Side-chain choices in a minibinder against a Bacillus HTH cro/C1-type protein

The surface this binder covers lies on the C-terminal helices and tail of the target, an HTH cro/C1-type domain-containing protein from Bacillus. It is rich in leucine, valine and aromatic side chains, with a cluster of charged residues at one end. The binder has 71 residues in three helices.

Target sequence: MKTTVGQNIKKFRKSFGLTQEQLSDRTGLSRGQIKNWEVDRHEPDLESLKVLASFFNTSTDALLNFENRKEDELLELLFNDVQRAYEELDGRQQSRFAKQLALYVKMLRDNKDVL

Starting binder: SNEEYIAVMRETLRRMRRRIDENGSDEEKREFRRDLEEAIREARKGGSHAVRAFGRFAFKAFLIMIRMRSR

Predicted starting complex, target first:
């Protein structure tokens, strides 16, 4: 389930036991900006994200909640790489690939109750 | 056509990923992620590596699904 960067900032701030004002004082970021980020009115700029990640001793990926989406994005990278590799194959290689794919599709159709 | 088979496999793998995320054990989720990362590394080599990596990954994901359904 996806969370916003603002929700993640609030989560990290509360885990450190800080008010928005205390976070502002500690990071030098505007209290008004922090408030607006946490209620999803605005998104932090890249520099502000780096400051927050450094302060919380975490990564910008964790603040962006990128790990909840990593498997979907990795899967799309695989599909794109396979598509590109297929397009670069010669006709004989494409025929072999098509034969292998047809076998996998047949296997899946024969076992669709597992899916 | 070959593009049609790729599309079927893409949709099937997306479904398996969703089922593993929703119903899989922590170990099954880690296994899926590890297998996916390996498939990406092999696919980046191009050519026949990509074909074999795709097929191997699809089969391993299917085996995880079988184990999930059997308990």
């Amino acid at each position: 389930m996806k969370t916003t960067v603002g929700q993640n900032i609030k989560k990290f701030r509360k885990s450190f036991g800080l008010t928005q004002e205390q976070l502002s004082d500690r990071t030098g970021l505007s209290r008004g900006q922090i408030k607006n980020w946490e209620v999803d009115r605005h998104e932090p700029d890249l520099e502000s994200l780096k400051v927050l990640a450094s302060f919380f001793n975490t990564s910008t990926d964790a603040l962006l909640n990128f790990e909840n989406r990593k498997e979907d994005e990795l899967l799309e990278l695989l599909f794109n790489d396979v598509q590109r590799a297929y397009e670069e194959l010669d006709g004989r290689q494409q025929s072999r690939f098509a034969k292998q794919l047809a076998l996998y599709v047949k296997m899946l159709r024969d076992n669709k109750d597992v899916l | 056509s070959n593009e049609e088979y790729i599309a079927v496999m893409r949709e099937t793998l997306r479904r398996m990923r969703r089922r593993i995320d929703e119903n899989g054990s922590d170990e099954e989720k880690r296994e899926f992620r590890r297998d996916l990362e390996e498939a990406i590394r092999e696919a980046r080599k191009g050519g026949s590596h990509a074909v074999r990596a795709f097929g191997r990954f699809a089969f391993k994901a299917f085996l995880i699904m079988i184990r999930m359904r059997s308990r």

All structures and changes in binding described here come from computation, and none has been checked by experiment. Each variant is compared with the parent sequence, meaning the best design up to that point. Substitutions are always in the binder, and target residues are labelled as such.

1. With glutamate 3 to valine, predicted binding moves neither up nor down to any clear degree. Neither side chain makes steady contact with the target from this position in helix 1, which may explain the indifference. Far away, binder Arg69 loses its hydrogen bonds to the backbone of target Asp113 and Val114. The parent sequence stays.

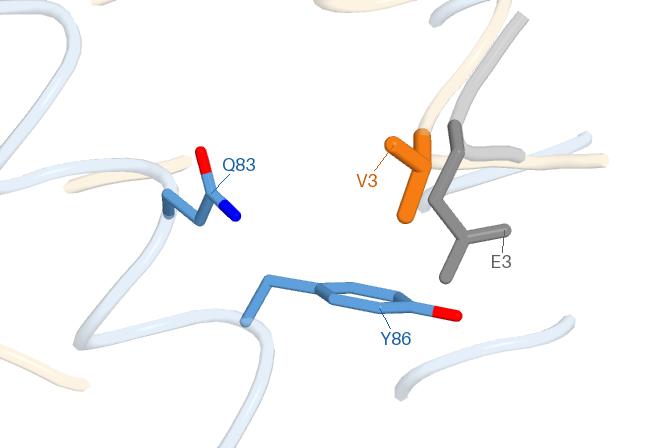
Glutamate 3 to valine near target Gln83 and Tyr86, with the old side chain in gray, the new one in orange and target residues in blue. In every panel, a dashed line is a polar contact in that particular model; the text follows the consensus of the predictions, so the two can differ.

2. With asparagine 2 to phenylalanine, the modelled complex seems more tightly bound. Asn2 hydrogen-bonds to target Tyr86 and rests against it and Ala98. Phe2 gives up the hydrogen bond and lies against target Tyr86, Phe97 and Leu101. Burying a ring in this aromatic, nonpolar patch probably outweighs the lost polar bond. This variant becomes the parent sequence.

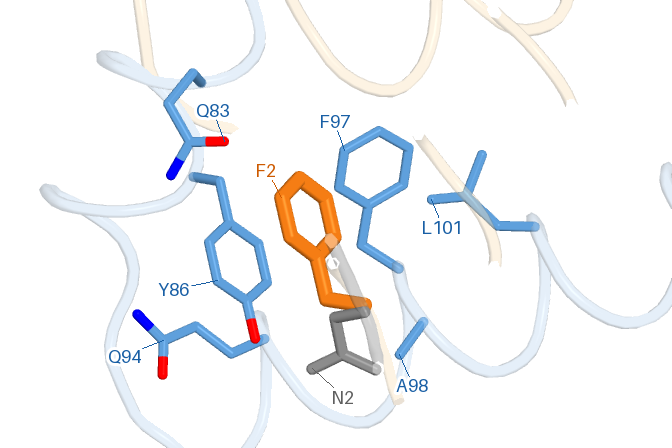
Asparagine 2 to phenylalanine, with target Tyr86, Phe97, Ala98 and Leu101.

3. The variant carrying arginine 14 to glutamate roughly keeps the predicted strength of the parent sequence. Arg14, in helix 1, forms a salt bridge with target Glu76, whereas Glu14 only grazes target Leu75. The bridge seems to be worth little, as is common where water competes for charges. Arg14 is retained.

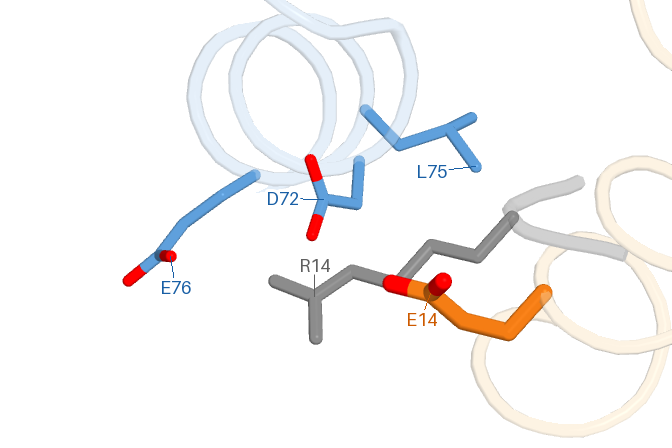
Arginine 14 to glutamate, with target Asp72, Leu75 and Glu76.

4. With arginine 33 to isoleucine, the binder is expected to hold the target about as firmly. From helix 2, Arg33 touches target Leu74 and pairs with the charge of target Glu71. Ile33 merely leans on Glu71, so this salt bridge also appears dispensable. The substitution is not kept.

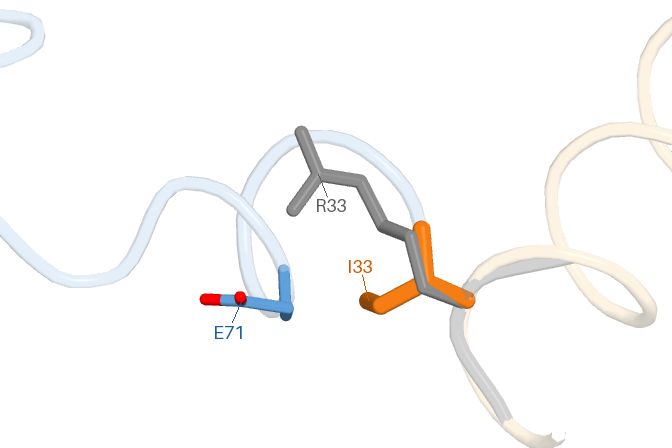
Arginine 33 to isoleucine beside target Glu71, with the old binder overlaid on the new pose.

5. Isoleucine 6 to methionine, together with phenylalanine 54 to isoleucine, gives a computed interface that is likely better. Ile6 touches only target Phe79, while the longer, flexible Met6 also reaches target Val82 and Leu101. In helix 3, Ile54 keeps the contacts Phe54 makes with target Phe79 and Val82 but, in this model, not those with Leu78 and Leu101. The new side chains may share this hydrophobic space more comfortably, though neither can be credited alone. Both enter the parent sequence.

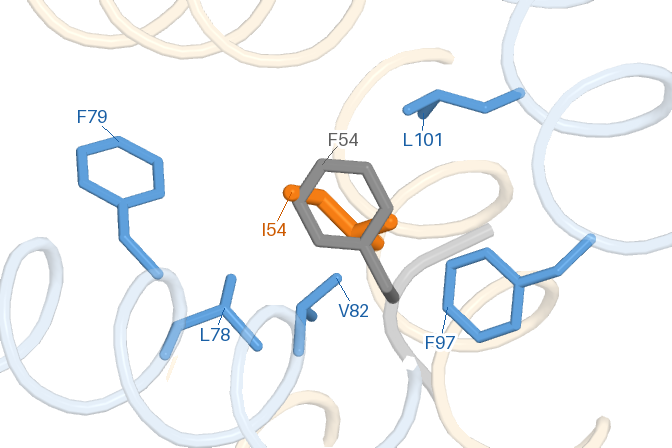
Phenylalanine 54 to isoleucine, with target Leu78, Phe79, Val82 and Leu101.

6. For valine 8 to tryptophan, the predicted outcome is a wash. Val8, in helix 1, touches target Val105, and the indole extends to target Leu108 and Arg109 as well. Binder Thr12 meanwhile loses contact with Leu108, so the ring may largely replace existing packing. Val8 stays.

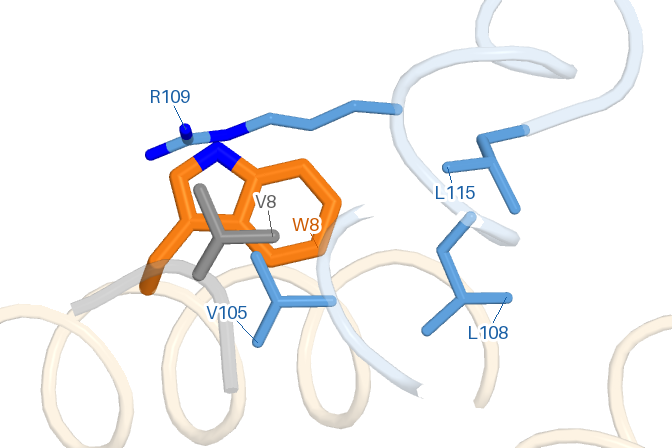
Valine 8 to tryptophan, with target Val105, Leu108 and Arg109.

7. After glutamate 3 to glutamine, modelled binding stays about level. In the current parent sequence, Glu3 hydrogen-bonds to target Gln83, which Gln3 only brushes. Taken with the valine variant, this suggests that position 3 contributes little. The parent sequence is unchanged.

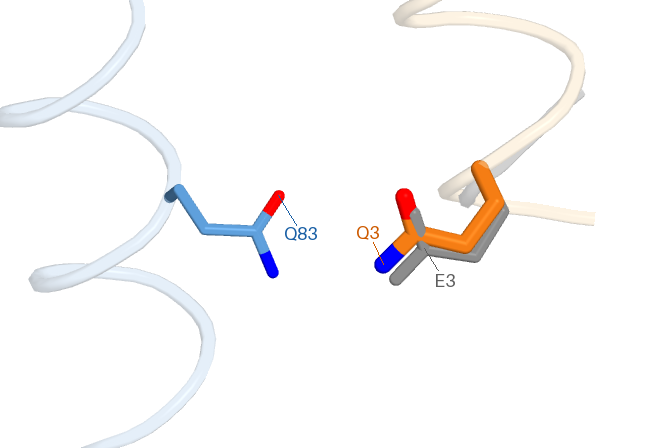
Glutamate 3 to glutamine beside target Gln83.

8. With leucine 13 to tyrosine, the computed complex seems more loosely bound. Leu13 sits in helix 1 against target Phe79. Tyr13 keeps that contact and adds target Leu75, but binder Val51 and Phe59 lose touch with target Leu101 and Met107, respectively. A bulkier ring with a polar hydroxyl may suit this nonpolar site poorly, even though it touches more. Leu13 is retained.

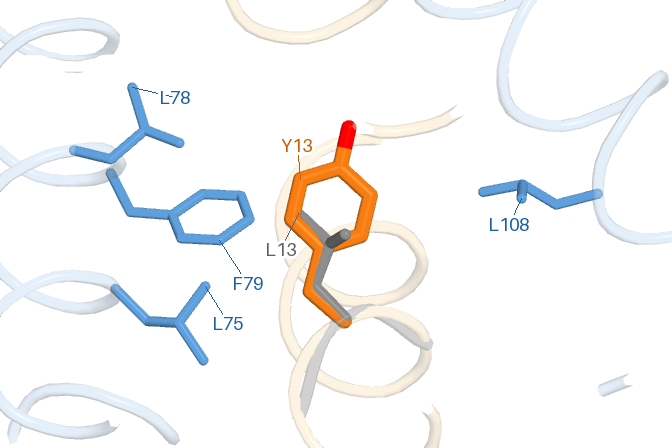
Leucine 13 to tyrosine among target Leu75, Leu78, Phe79 and Leu108, with the old binder overlaid on the new pose.

9. The variant carrying leucine 13 to glutamate loses a great deal of predicted strength. It cannot be placed reliably on the target, so its contacts are unknown. A plausible cause is the cost of burying a carboxylate where leucine meets target Phe79, in keeping with the milder penalty for tyrosine. The variant is set aside.

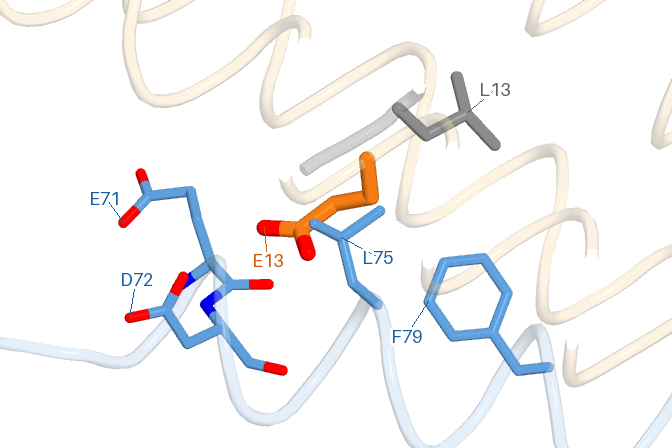
Leucine 13 to glutamate, overlaid on the pose of the parent sequence, with target Glu71, Asp72, Leu75 and Phe79.

10. With leucine 13 to tyrosine and leucine 36 to phenylalanine, the binder is predicted to hold the target far less firmly. Tyr13 again touches target Leu75 and Phe79. Phe36, in helix 2, meets the same target residues as Leu36: Leu74, Leu75 and Leu78. The loss exceeds that for Tyr13 alone, so Phe36 appears to add harm in this background. Crowding is possible, but its unchanged partners do not reveal the cause. Neither substitution is kept.

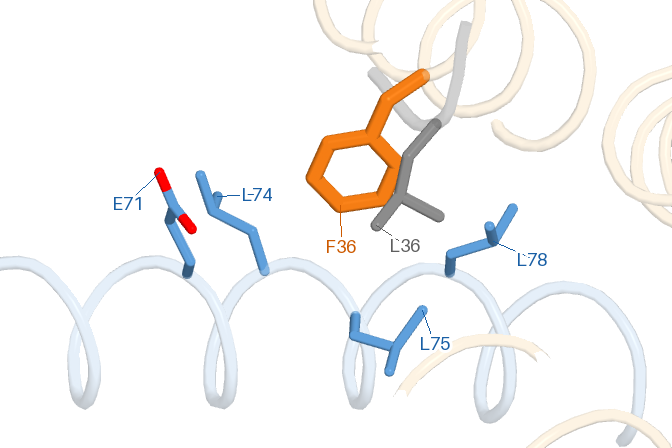
Leucine 36 to phenylalanine, with target Leu74, Leu75 and Leu78.

11. Valine 8 to leucine, together with glycine 55 to phenylalanine, gives a modelled interface that is likely much worse. Leu8 touches target Val105, as valine does. Gly55, in helix 3, scarcely reaches target Tyr104, whereas Phe55 presses against target Phe97, Gln100, Leu101 and Tyr104. Binder Phe2 and Glu3 also lose their contacts with target Gln83. A ring in place of glycine may wedge the helices apart, although the substitutions are not tested separately. Both are dropped.

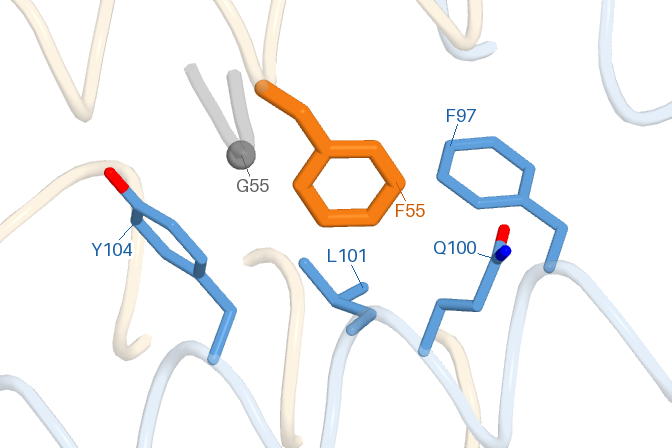
Glycine 55 to phenylalanine, with target Phe97, Gln100, Leu101 and Tyr104.

12. For phenylalanine 57 to leucine, the computed outcome is neither a clear gain nor a clear loss. Phe57, in helix 3, rests on target Leu75 and Leu78, which the smaller Leu57 only skims. Binder Ala58 gains contact with target Leu108, perhaps offsetting the looser packing. Phe57 stays.

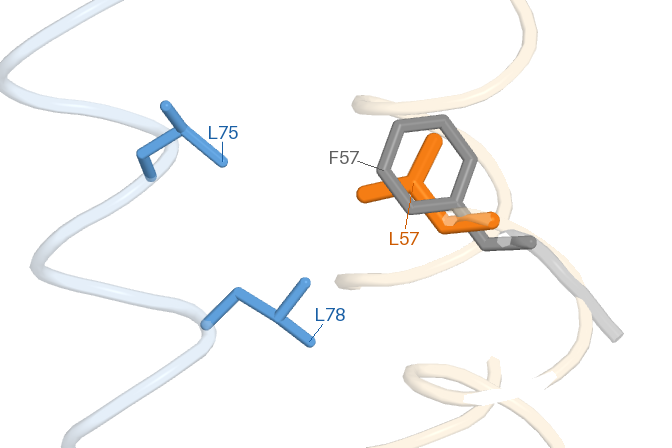
Phenylalanine 57 to leucine, with target Leu75 and Leu78.

13. After tyrosine 5 to phenylalanine and methionine 6 to tryptophan, predicted binding hardly moves. Phe5 keeps the tyrosine's contacts with target Leu101 and Ala102 but loses Ala98. Trp6 covers target Phe79, Val82 and Leu101, as methionine does, and hydrogen-bonds to target Gln83, while binder Glu3 loses its own bond to that residue. The substitutions may each be neutral or may cancel. Neither is carried forward.

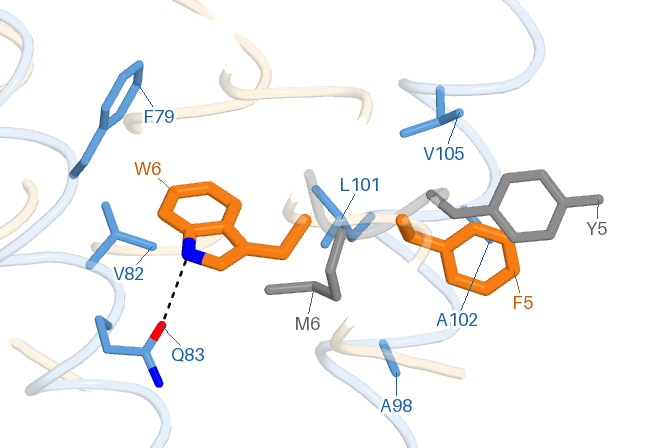
Tyrosine 5 to phenylalanine and methionine 6 to tryptophan, with target Phe79, Val82, Gln83, Leu101 and Ala102.

14. With phenylalanine 62 to leucine, the modelled complex seems more tightly bound. Phe62 touches target Met107, Asn111 and Val114, and Leu62 gives up Met107. On either side of it in helix 3, binder Ala58 now reaches target Leu108, and binder Ile66 reaches target Val114. The smaller side chain may let the helix settle closer to the target. This variant becomes the parent sequence.

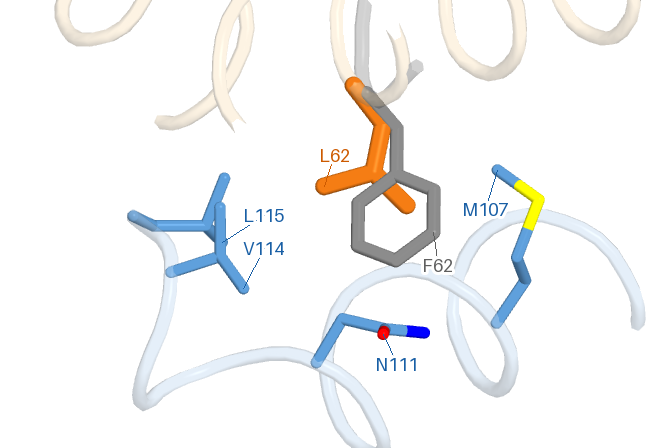
Phenylalanine 62 to leucine, with target Met107, Asn111 and Val114.

15. The variant carrying alanine 50 to isoleucine loses predicted strength. Ala50, early in helix 3, fits against target Val82 and Phe97. Ile50 keeps both and adds target Ala85, so lost packing there is not the explanation. More likely, the space suits a methyl group better than a branched side chain. Ala50 is retained.

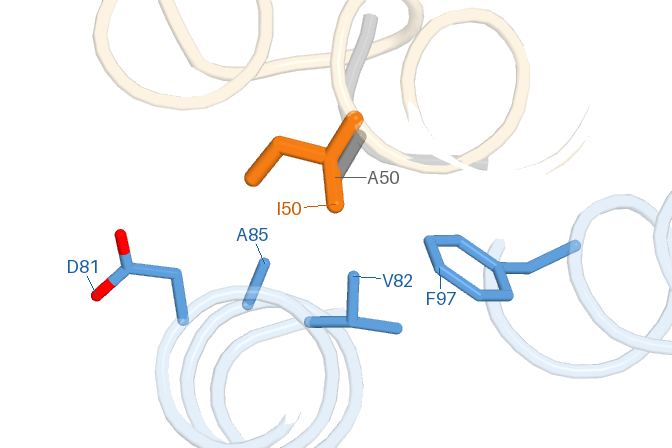
Alanine 50 to isoleucine, with target Val82, Ala85 and Phe97.

16. With alanine 50 to aspartate, the binder is expected to hold the target less firmly. Asp50 loses alanine's contact with target Val82 and only grazes target Phe97. Together with the isoleucine result, this suggests a site that favors a side chain both small and nonpolar. The parent sequence stands.

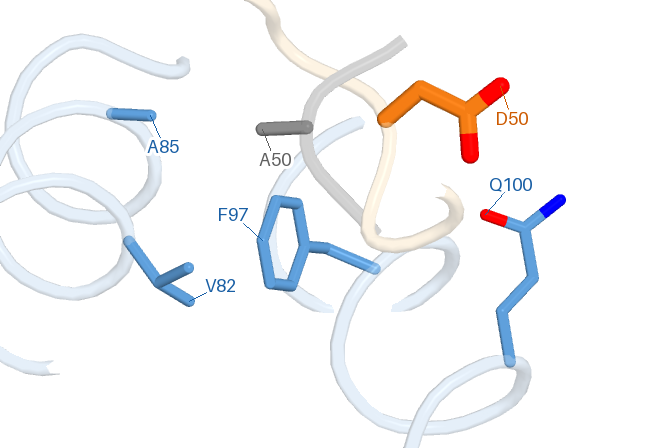
Alanine 50 to aspartate, with target Val82, Ala85, Phe97 and Gln100.

17. Valine 8 to tyrosine gives a computed interface likely on a par with that of the parent sequence. Tyr8 keeps valine's contact with target Val105 and adds target Arg109. As with tryptophan, the extra reach brings no evident benefit, perhaps because the position lies at the rim of the interface. Val8 stays.

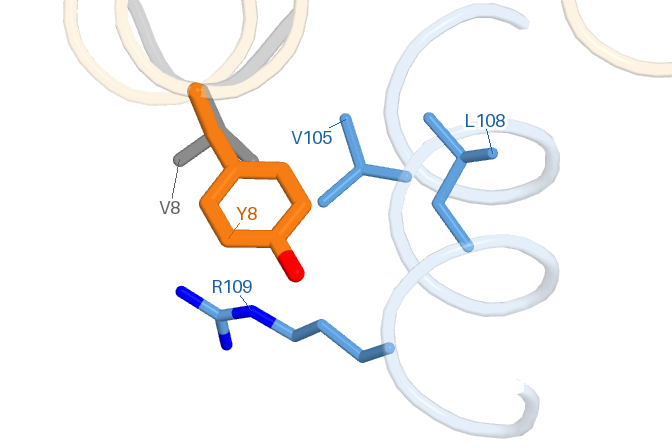
Valine 8 to tyrosine, with target Val105, Leu108 and Arg109.

18. For phenylalanine 2 to serine with methionine 9 to alanine, the predicted outcome is a large loss. Ser2 hydrogen-bonds to target Tyr86, like the original asparagine, but lacks the ring's contacts with target Gln83, Phe97 and Leu101. Further along helix 1, Met9 reaches target Tyr104 and Leu108, whereas Ala9 touches only target Phe79. Both substitutions remove nonpolar bulk, a likely cause of the loss, though their shares cannot be separated. Neither is kept.

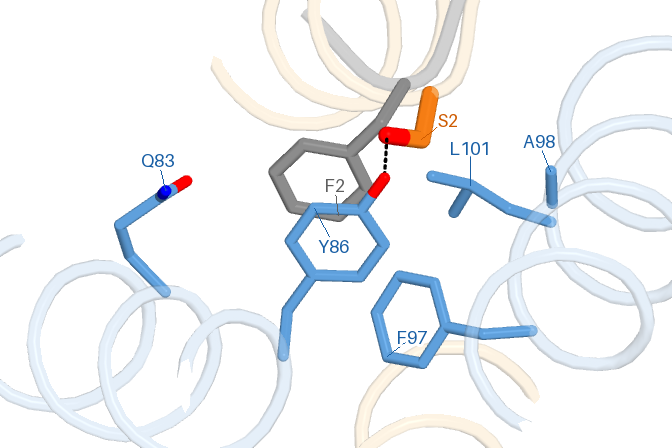
Phenylalanine 2 to serine, with target Gln83, Tyr86, Phe97, Ala98 and Leu101.

The best design of the series is variant 14, which is predicted to bind far better than the starting binder and has a confidently modelled interface. It combines asparagine 2 to phenylalanine, isoleucine 6 to methionine, phenylalanine 54 to isoleucine and phenylalanine 62 to leucine.

Final binder: SFEEYMAVMRETLRRMRRRIDENGSDEEKREFRRDLEEAIREARKGGSHAVRAIGRFAFKALLIMIRMRSR

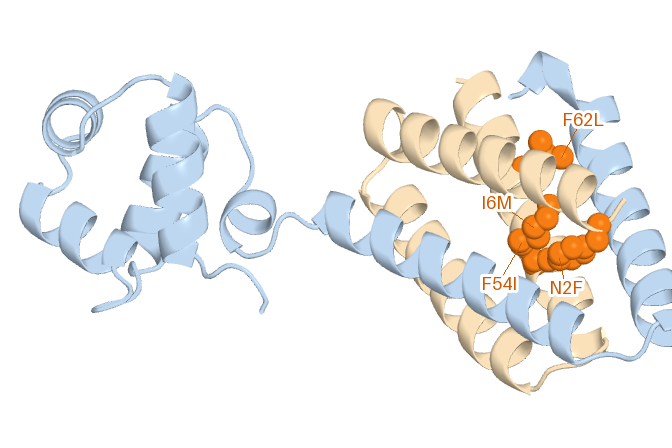
The final complex, with the target in pale blue, the binder in pale orange and the side chains that differ from the start as orange spheres.

Against this target, the predictions favor nonpolar side chains sized to their sites. In binder helix 1, that means an aromatic ring at position 2 against target Tyr86, Phe97 and Leu101, and leucine at 13 against target Phe79. Methionine at 6 and isoleucine at 54 are favored as a pair around target Phe79 and Val82. Met9 and Leu36 of the binder are worth preserving, although the evidence comes only from double substitutions. Helix 3 does best with modest bulk: alanine at 50, leucine rather than phenylalanine at 62, and probably glycine at 55.

Binder positions 3, 8, 14, 33 and 57 tolerate the single substitutions tried, and the salt bridges from 14 and 33 add little to predicted binding. The predictions argue against negative charge or extra bulk at 13 and 50, against shrinking 2 and 9 together and, more tentatively, against phenylalanine at 36 or 55. A side chain that touches more of this target does not necessarily improve predicted binding, and fit appears to matter more than reach.